Antibody substitutions against a DUF1971 domain-containing protein

The target was a DUF1971 domain-containing protein from Methylibium sp.: MKRSSASEPSHSTPVFDQATLPAALRRERRTEPGVWGVIRMLEAQVQLSFMDPPQTKILSRGSPGLLLPDQPHLVEPIGAMRMQVEFYERLPKA

The starting Fv, with heavy (HC) and light (LC) chains each numbered sequentially: VH: EVQLEESGGGLVTPGGSLRLSCAASGYNFKLSRMSWVRQTPEKRLEWVAFIKADGSVKSYPDTVKGRFTISRDDAKNTLYLQMSSLQSEDTAMYYCTRRNPISPMYWGRGTTLTVSS VL: QAVVTQESALTTSPGETVTLTCRSSTGAITTSNHVNWVQEKPDHLFTGLIGALKYREAGVPVRFSGSLIGGKAALTITGAQTEDEAIYFCALFYNYRWVFGGGTKLTVL

The two are predicted to dock like this:
């Protein structure tokens, strides 16, 4: 049996919609050393942009975004949406 | 709600040892990274120890390395700071702090250590 | 080693905008420093205001905002109130280590 703590996020944000998504996530940010992030879509889509190297992804339900430690990124809503960010102390498993 | 309660402070002579404890509640302790921070009599904040959630990384500034040890007991939701070879400059109010990777720090109320002859 | 410098004291008035700054001796502050802002009020009451440079915790007044300006971290209080009189510390996180600034005493008259 797999340990639930090994696959469990250390923190999950509230669910955000296009109006409540904090400005902090819409501008360049990074996760801390030794921390991974997962952006999970509950409804519709957002654009996830990385700056180093530059890359853009469209996230949707079933297609989450992975944030590597110290990887610069930002999020832009594509219309109405709902999302949540999870943070992990180890590389998350699919 | 997050609650942090430090204890174990007191008066110690130079060269002595003391263990501080921090009782934590209101969050998933075993999944949180934690630190000890002290405020000196001069009102300066100094970080003194950090521990990852799984204990795989512990870090210290040079001023306390080798004398202070951070540890955690996830079954008891308790953070510890074992201090040895205490010196007068270790006199301070000691706080445990908790944070997740995005939110600001949560602080306890602190416990006072005085190192005096 | 890294020294984090803040203004020792600032004075403002209710309703005014004031900006506190935080500078590192090792170079420009970036998003890699994961800046935090902490407020100390009388009887050693420490409250985290801002994490991850710009993230405001629920319950922290919206008048507090974090930013980067000219290689420094900044805490801006837009429309200062008398209860904002406090000492404000910035802290940088790098390689599993914290470095605190010396603190800024903000007076609101």
């Amino acid at each position: 049996m797999k340990r639930s703590s090994a696959s469990e996020p250390s923190h999950s944000t509230p669910v955000f919609d296009q109006a409540t998504l904090p400005a902090a996530l819409r501008r360049e940010r990074r996760t801390e050393p030794g921390v991974w992030g997962v952006i999970r879509m509950l409804e519709a889509q957002v654009q996830l942009s990385f700056m180093d190297p530059p890359q853009t992804k469209i996230l949707s339900r079933g297609s989450p975004g992975l944030l590597l430690p110290d990887q610069p990124h930002l999020v832009e809503p594509i219309g109405a949406m709902r999302m949540q960010v999870e943070f992990y102390e180890r590389l998350p498993k699919a | 709600e997050v609650q942090l309660e430090e204890s174990g402070g007191g008066l110690v002579t130079p060269g002595g040892s003391l263990r501080l404890s921090c009782a934590a509640s209101g969050y998933n302790f075993k999944l949180s990274r934690m630190s000890w921070v002290r405020q000196t009599p001069e009102k300066r904040l100094e970080w003194v120890a950090f521990i990852k959630a799984d204990g795989s990384v512990k870090s210290y500034p040079d001023t306390v390395k080798g004398r202070f040890t951070i540890s955690r007991d996830d079954a008891k939701n308790t953070l510890y700071l074992q201090m040895s070879s205490l010196q007068s400059e270790d006199t301070a109010m000691y706080y445990c702090t908790r944070r997740n990777p995005i939110s600001p720090m949560y602080w306890g109320r602190g416990t006072t250590l005085t190192v005096s002859s | 080693q890294a020294v984090v410098t803040q203004e020792s004291a600032l004075t403002t008035s209710p309703g005014e905008t004031v900006t506190l700054t935080c500078r590192s001796s090792t170079g420009a502050i970036t998003t890699s420093n994961h800046v935090n802002w902490v407020q100390e009020k009388p009887d050693h009451l420490f409250t985290g205001l801002i994490g991850a440079l710009k993230y405001r915790e629920a319950g922290v007044p919206v008048r507090f905002s974090g930013s980067l300006i000219g290689g420094k971290a900044a805490l801006t209080i837009t429309g200062a109130q008398t209860e904002d009189e406090a000492i404000y510390f910035c802290a940088l996180f790098y390689n599993y280590r914290w470095v605190f600034g010396g603190g800024t005493k903000l007076t609101v008259l």

All structures and effects on binding here are a prediction model's presumably reasonable guesses, and none was measured.

The first mutant combined HC Pro101→Phe, LC Thr31→Arg and LC Ser32→Ile, and it underperformed badly in silico. In the parent, HC Pro101 in CDR-H3 rested against target Val35 and Phe87. In CDR-L1, Thr31 hydrogen-bonded to target Glu28 and Arg30, and Ser32 to target Arg30 and Asp70. The model could not place the mutant reliably. Crowding by the phenyl ring, a positive charge beside target Arg30 and the lost hydroxyls were all plausible causes. The starting design remained the parent.

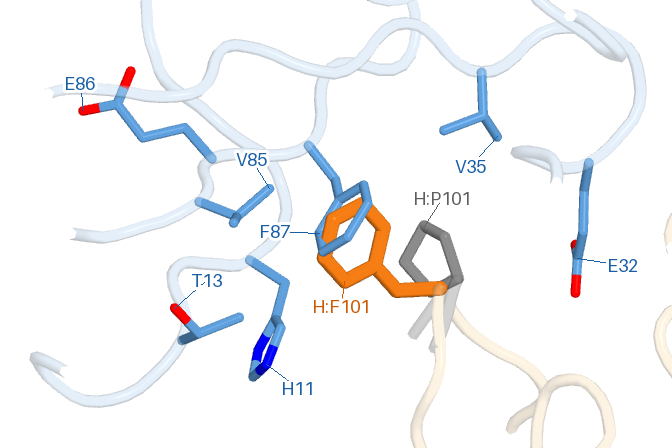
HC Pro101→Phe overlaid on the parent's pose near target Glu32, Val35 and Phe87, with the old side chain gray, the new one orange and target residues blue. Only one of the repeated predictions is pictured each time, with dashes for its possible hydrogen bonds; some don't hold up in repeat predictions, and the text doesn't count them.

HC Arg99→Gly was predicted to be strongly deleterious. This CDR-H3 arginine had formed a salt bridge with target Glu32, and without it no credible complex emerged. Losing the charge pair was the likely reason, though glycine may also have loosened the loop.

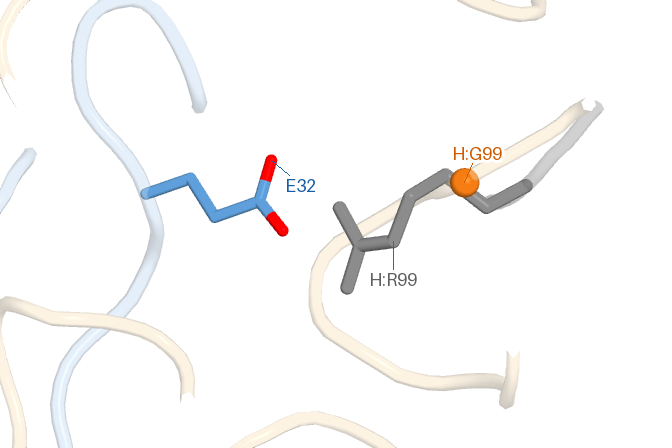
HC Arg99→Gly overlaid on the parent's pose, with target Glu32.

With HC Asn28→Lys, HC Ala53→Gly and LC Thr31→Asp, predicted affinity was higher. Asn28 in CDR-H1 had only grazed target Glu8, whereas the longer, positive lysine formed a salt bridge with it and hydrogen-bonded to the backbone of target Pro9. Nearby HC Lys30 also paired with that glutamate. In CDR-H2, Gly53 replaced alanine's packing against target Glu89 with a hydrogen bond from its own backbone. LC Asp31 traded threonine's hydrogen bonds for a salt bridge with target Arg30, though it sat close to the like charge of target Glu28. Better charge matching probably helped, but the credit could not be divided. This mutant became the parent.

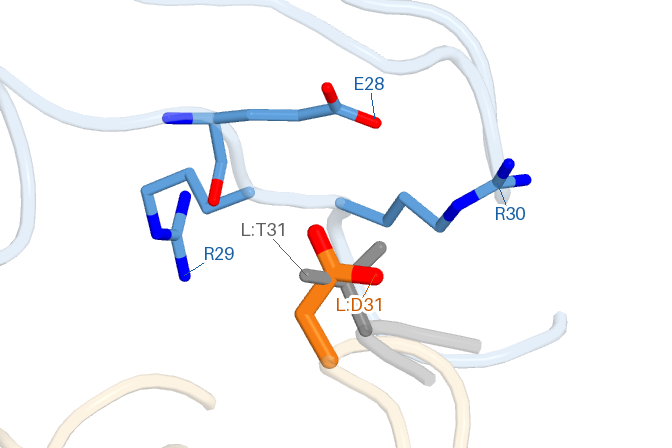
LC Thr31→Asp beside target Glu28, Arg29 and Arg30.

Next came HC Arg99→Tyr, which underperformed by a wide margin and yielded no trustworthy pose. Tyrosine offered bulk and a hydroxyl but no positive charge for target Glu32, which suggested that simply filling the space was not enough.

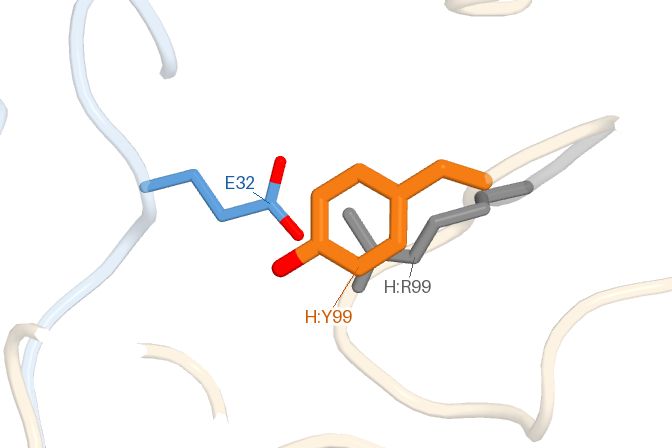
HC Arg99→Tyr superimposed on the parent's pose next to target Glu32.

HC Arg99→Asp, LC Asp31→Pro and LC Lys54→Pro together gave much lower predicted affinity. The binding mode was unresolved, but on the parent's geometry HC Asp99 would have faced target Glu32 with the same charge. LC Pro31 removed the partner for target Arg30. LC Lys54 in CDR-L2 had lain against target Ala24 and Arg27, so proline removed a like-charge pairing there but may have distorted the loop. The earlier losses at HC position 99 made that substitution a sufficient suspect.

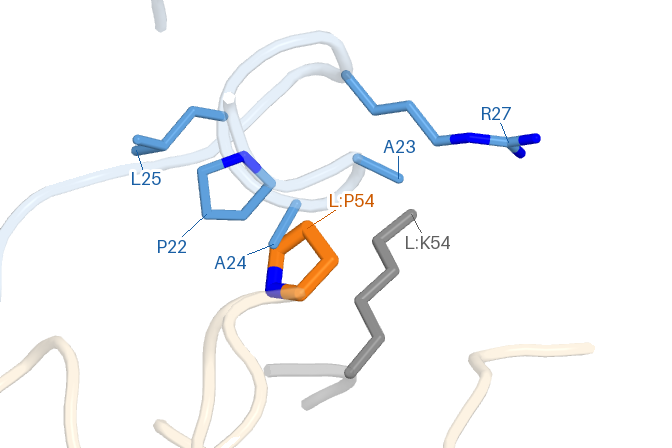
LC Lys54→Pro overlaid on the parent's pose near target Ala24, Leu25 and Arg27.

The pairing of HC Asn100→Asp with LC Asn95→Asp was predicted to be neutral. Aspartate is close to asparagine in shape, and at position 100 in CDR-H3 it kept both the hydrogen bond and the packing with target His11. Position 95 in CDR-L3 only brushed target Pro33 either way. Neither new charge found a salt bridge, and the parent was kept.

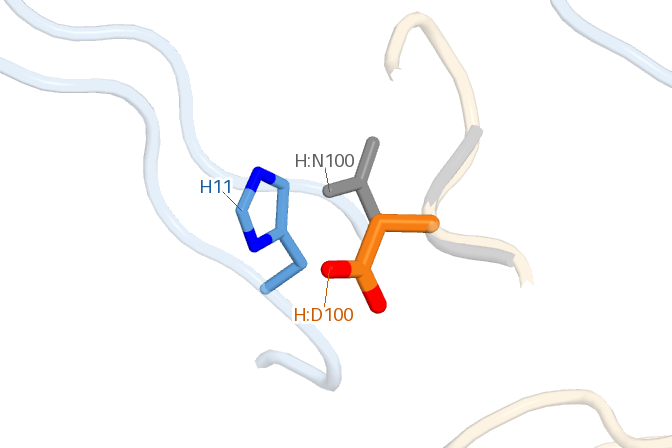
HC Asn100→Asp beside target His11.

A mutant carrying HC Arg33→Tyr and HC Asn100→Gln fell far below the parent in silico. Arg33 in CDR-H1 had bridged target Glu32 and Glu89 while hydrogen-bonding to the backbone of target Pro33, a job poorly suited to a neutral ring. The longer HC Gln100 may also have fitted target His11 less well. With no dependable pose, both explanations remained inferences.

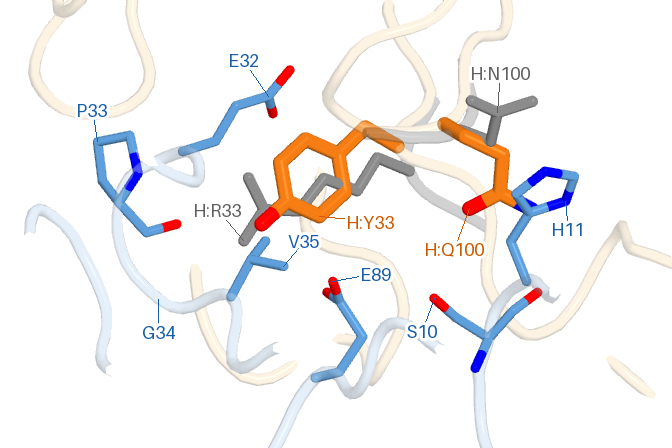
HC Arg33→Tyr and HC Asn100→Gln overlaid on the parent's pose, with target His11, Glu32, Pro33 and Glu89.

On its own, HC Arg33→Asn was predicted to be severely deleterious. The model again failed to settle on a complex. Asparagine can donate hydrogen bonds, but it is short and uncharged, so the space between target Glu32 and Glu89 appeared to need arginine's reach and charge.

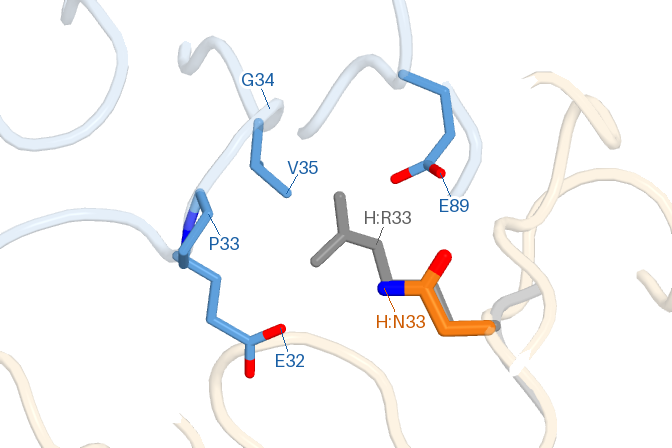
HC Arg33→Asn superimposed on the parent's pose near target Glu32, Pro33 and Glu89.

HC Ser103→Asp with LC Phe93→Leu outperformed the parent in silico. Ser103 in CDR-H3 had made no consistent contact, and the aspartate just reached target His11. Leu93 in CDR-L3 packed against target Glu32 and Pro33 as phenylalanine had, so a ring seemed unnecessary there. Around them, HC Ile102 gained packing with target Thr13 and LC His34 hydrogen-bonded to the backbone of target Thr31, while HC Pro101 lost touch with target Val35. A subtle reseating of the loops may have been responsible, but the contacts gave no clear explanation. Both substitutions were carried forward.

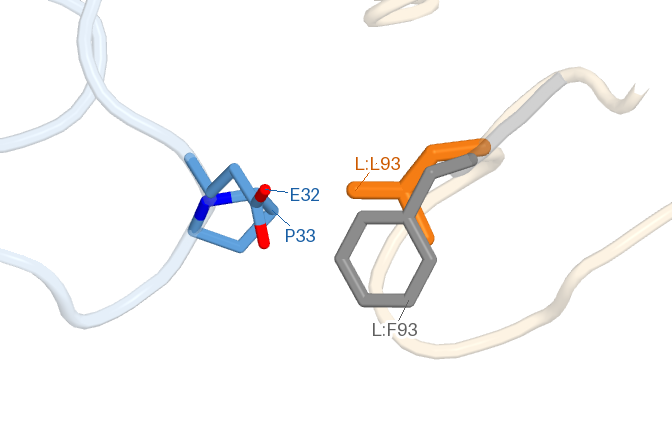
LC Phe93→Leu against target Glu32 and Pro33.

Predicted affinity was far lower for HC Lys52→Arg. In CDR-H2, Lys52 had formed a salt bridge with target Glu89 and hydrogen bonds to the backbones of target Gly34 and Glu89. Arginine kept all of these, although neighboring HC Asp54 stopped packing against target Glu89 and Arg90. The bulkier guanidinium may have strained the local fit, but the contacts did not account for so large a drop.

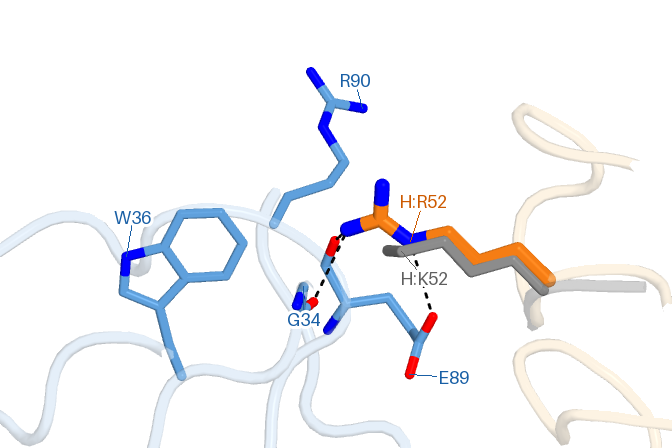
HC Lys52→Arg among target Gly34, Trp36, Glu89 and Arg90.

Combining HC Lys52→Arg with HC Ser56→Asn and HC Asn100→Asp also underperformed heavily in silico. HC Arg52 still paired with target Glu89 but lacked lysine's backbone hydrogen bonds. Asn56 in CDR-H2 skimmed target Lys2 and Arg90, where serine had made no lasting contact, and HC Asp100 held on to target His11. Elsewhere, the salt bridge from HC Lys30 to target Glu8 disappeared. Arginine was the likeliest culprit, given its result alone.

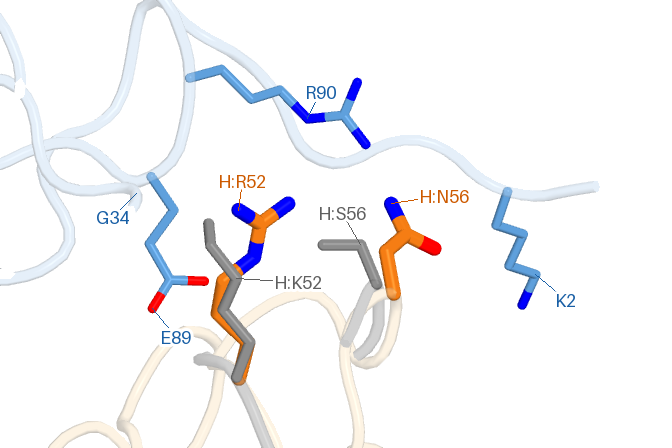
HC Lys52→Arg and HC Ser56→Asn near target Lys2, Gly34, Glu89 and Arg90.

HC Pro101→Gln was predicted to be beneficial. In this parent, the proline packed only against target Phe87. Glutamine kept that contact, extended to target His11, Glu32 and Val35, and hydrogen-bonded to the backbone of target Glu32. Its own backbone also bonded to target His11, while HC Asn100 gave up its hydrogen bond to that residue. Unlike proline, glutamine has a backbone NH, and its slender, polar-tipped side chain probably suited this partly polar site better than the phenylalanine tried earlier with other substitutions. This mutant became the new parent.

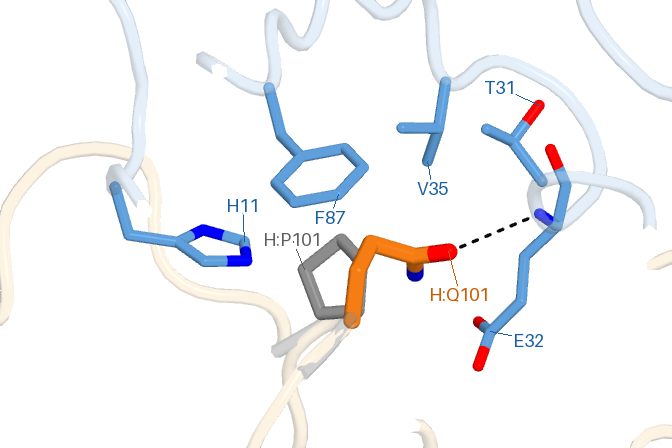
HC Pro101→Gln among target His11, Thr31, Glu32, Val35 and Phe87.

LC Tyr96→Gly lowered predicted affinity. The CDR-L3 tyrosine had packed against target Pro33, a favorable kind of contact between an aromatic ring and proline, and glycine hardly reached it. LC Asp31 picked up a salt bridge with target Arg27, but this apparently did not make up for the missing ring. The parent stayed.

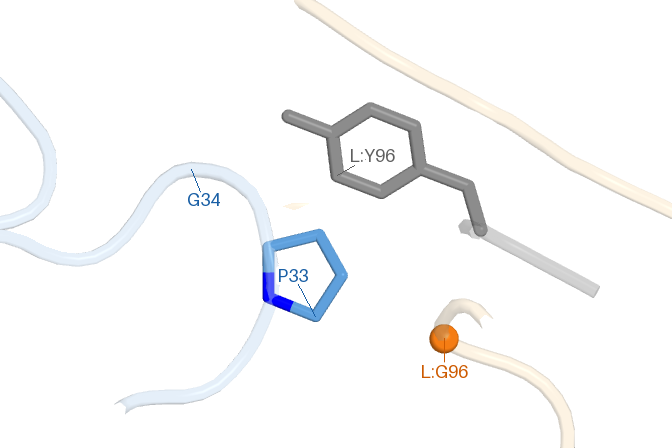
LC Tyr96→Gly beside target Pro33 and Gly34.

The mutant with HC Arg99→Lys, LC Tyr55→Val and LC Asn95→Leu was predicted to be highly deleterious. HC Lys99 preserved the salt bridge with target Glu32, yet HC Arg33 lost its own bridge to that glutamate, and HC Lys52 came away from target Gly34. Val55 in CDR-L2 gave up tyrosine's faint contact with target Pro14 and Phe16, while LC Leu95 added packing on target Pro33. Lysine may have failed to organize the charged cluster as arginine did, though the LC substitutions could have contributed.

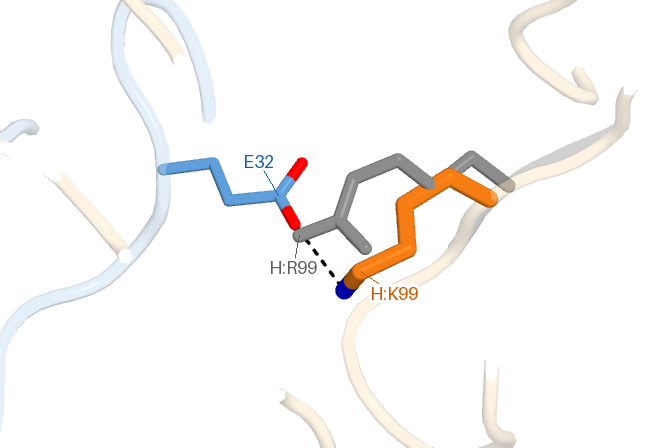
HC Arg99→Lys facing target Glu32.

HC Lys52→Tyr together with HC Asn100→Lys underperformed drastically in silico and could not be placed with confidence. HC Tyr52 removed a positive partner for target Glu89 and brought a ring to a site where even arginine had fared poorly. HC Lys100 put a long, charged side chain where asparagine had packed against target His11. Either could have disrupted the fit.

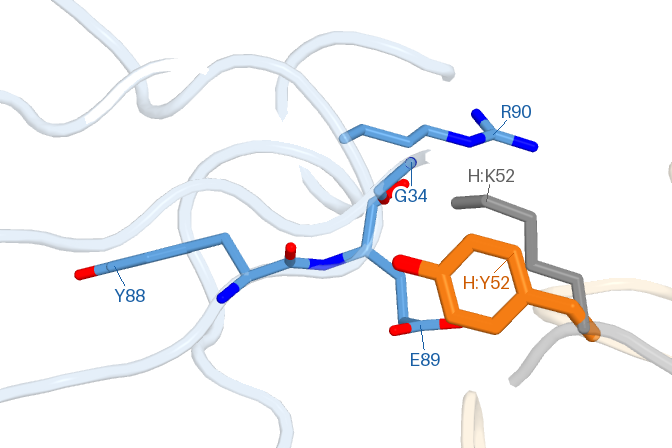
HC Lys52→Tyr overlaid on the parent's pose near target Gly34, Tyr88, Glu89 and Arg90.

The best design overall was the parent that emerged from HC Pro101→Gln. It also carried HC Asn28→Lys, Ala53→Gly and Ser103→Asp, and LC Thr31→Asp and Phe93→Leu. It far outperformed the starting design in silico, with a confidently modelled interface.

Its sequence was: VH: EVQLEESGGGLVTPGGSLRLSCAASGYKFKLSRMSWVRQTPEKRLEWVAFIKGDGSVKSYPDTVKGRFTISRDDAKNTLYLQMSSLQSEDTAMYYCTRRNQIDPMYWGRGTTLTVSS VL: QAVVTQESALTTSPGETVTLTCRSSTGAITDSNHVNWVQEKPDHLFTGLIGALKYREAGVPVRFSGSLIGGKAALTITGAQTEDEAIYFCALLYNYRWVFGGGTKLTVL

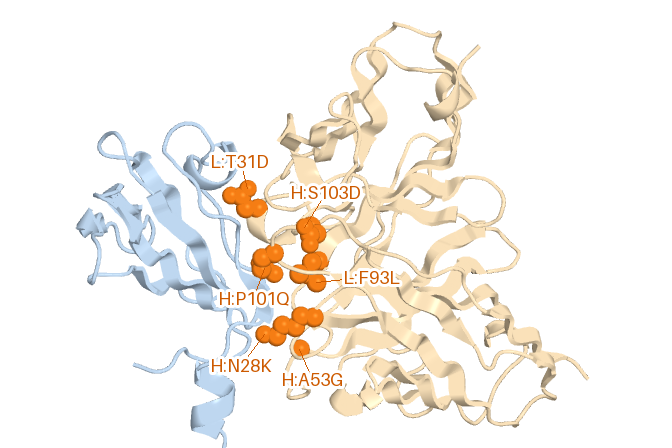
The whole final complex, with the target pale blue, the binder pale orange and the side chains that differ from the start as orange spheres.

The predictions favored a binder that met target Glu32 and Glu89 with specific positive side chains: arginine at HC 33 and HC 99, and lysine at HC 52. Beside that core, they favored glutamine at HC 101 to combine packing with backbone hydrogen bonds, and tyrosine at LC 96 to cover target Pro33. HC 100 appeared to accept either asparagine or aspartate against target His11.

With less certainty, because these substitutions arrived in groups, the predictions favored lysine at HC 28 for target Glu8, aspartate at LC 31 for target Arg30, glycine at HC 53, aspartate at HC 103 and leucine at LC 93. They argued against stripping the ring from LC 96 and, above all, against neutralizing or reversing the core charges. Even swaps between lysine and arginine in that core appeared only in mutants with much lower predicted affinity.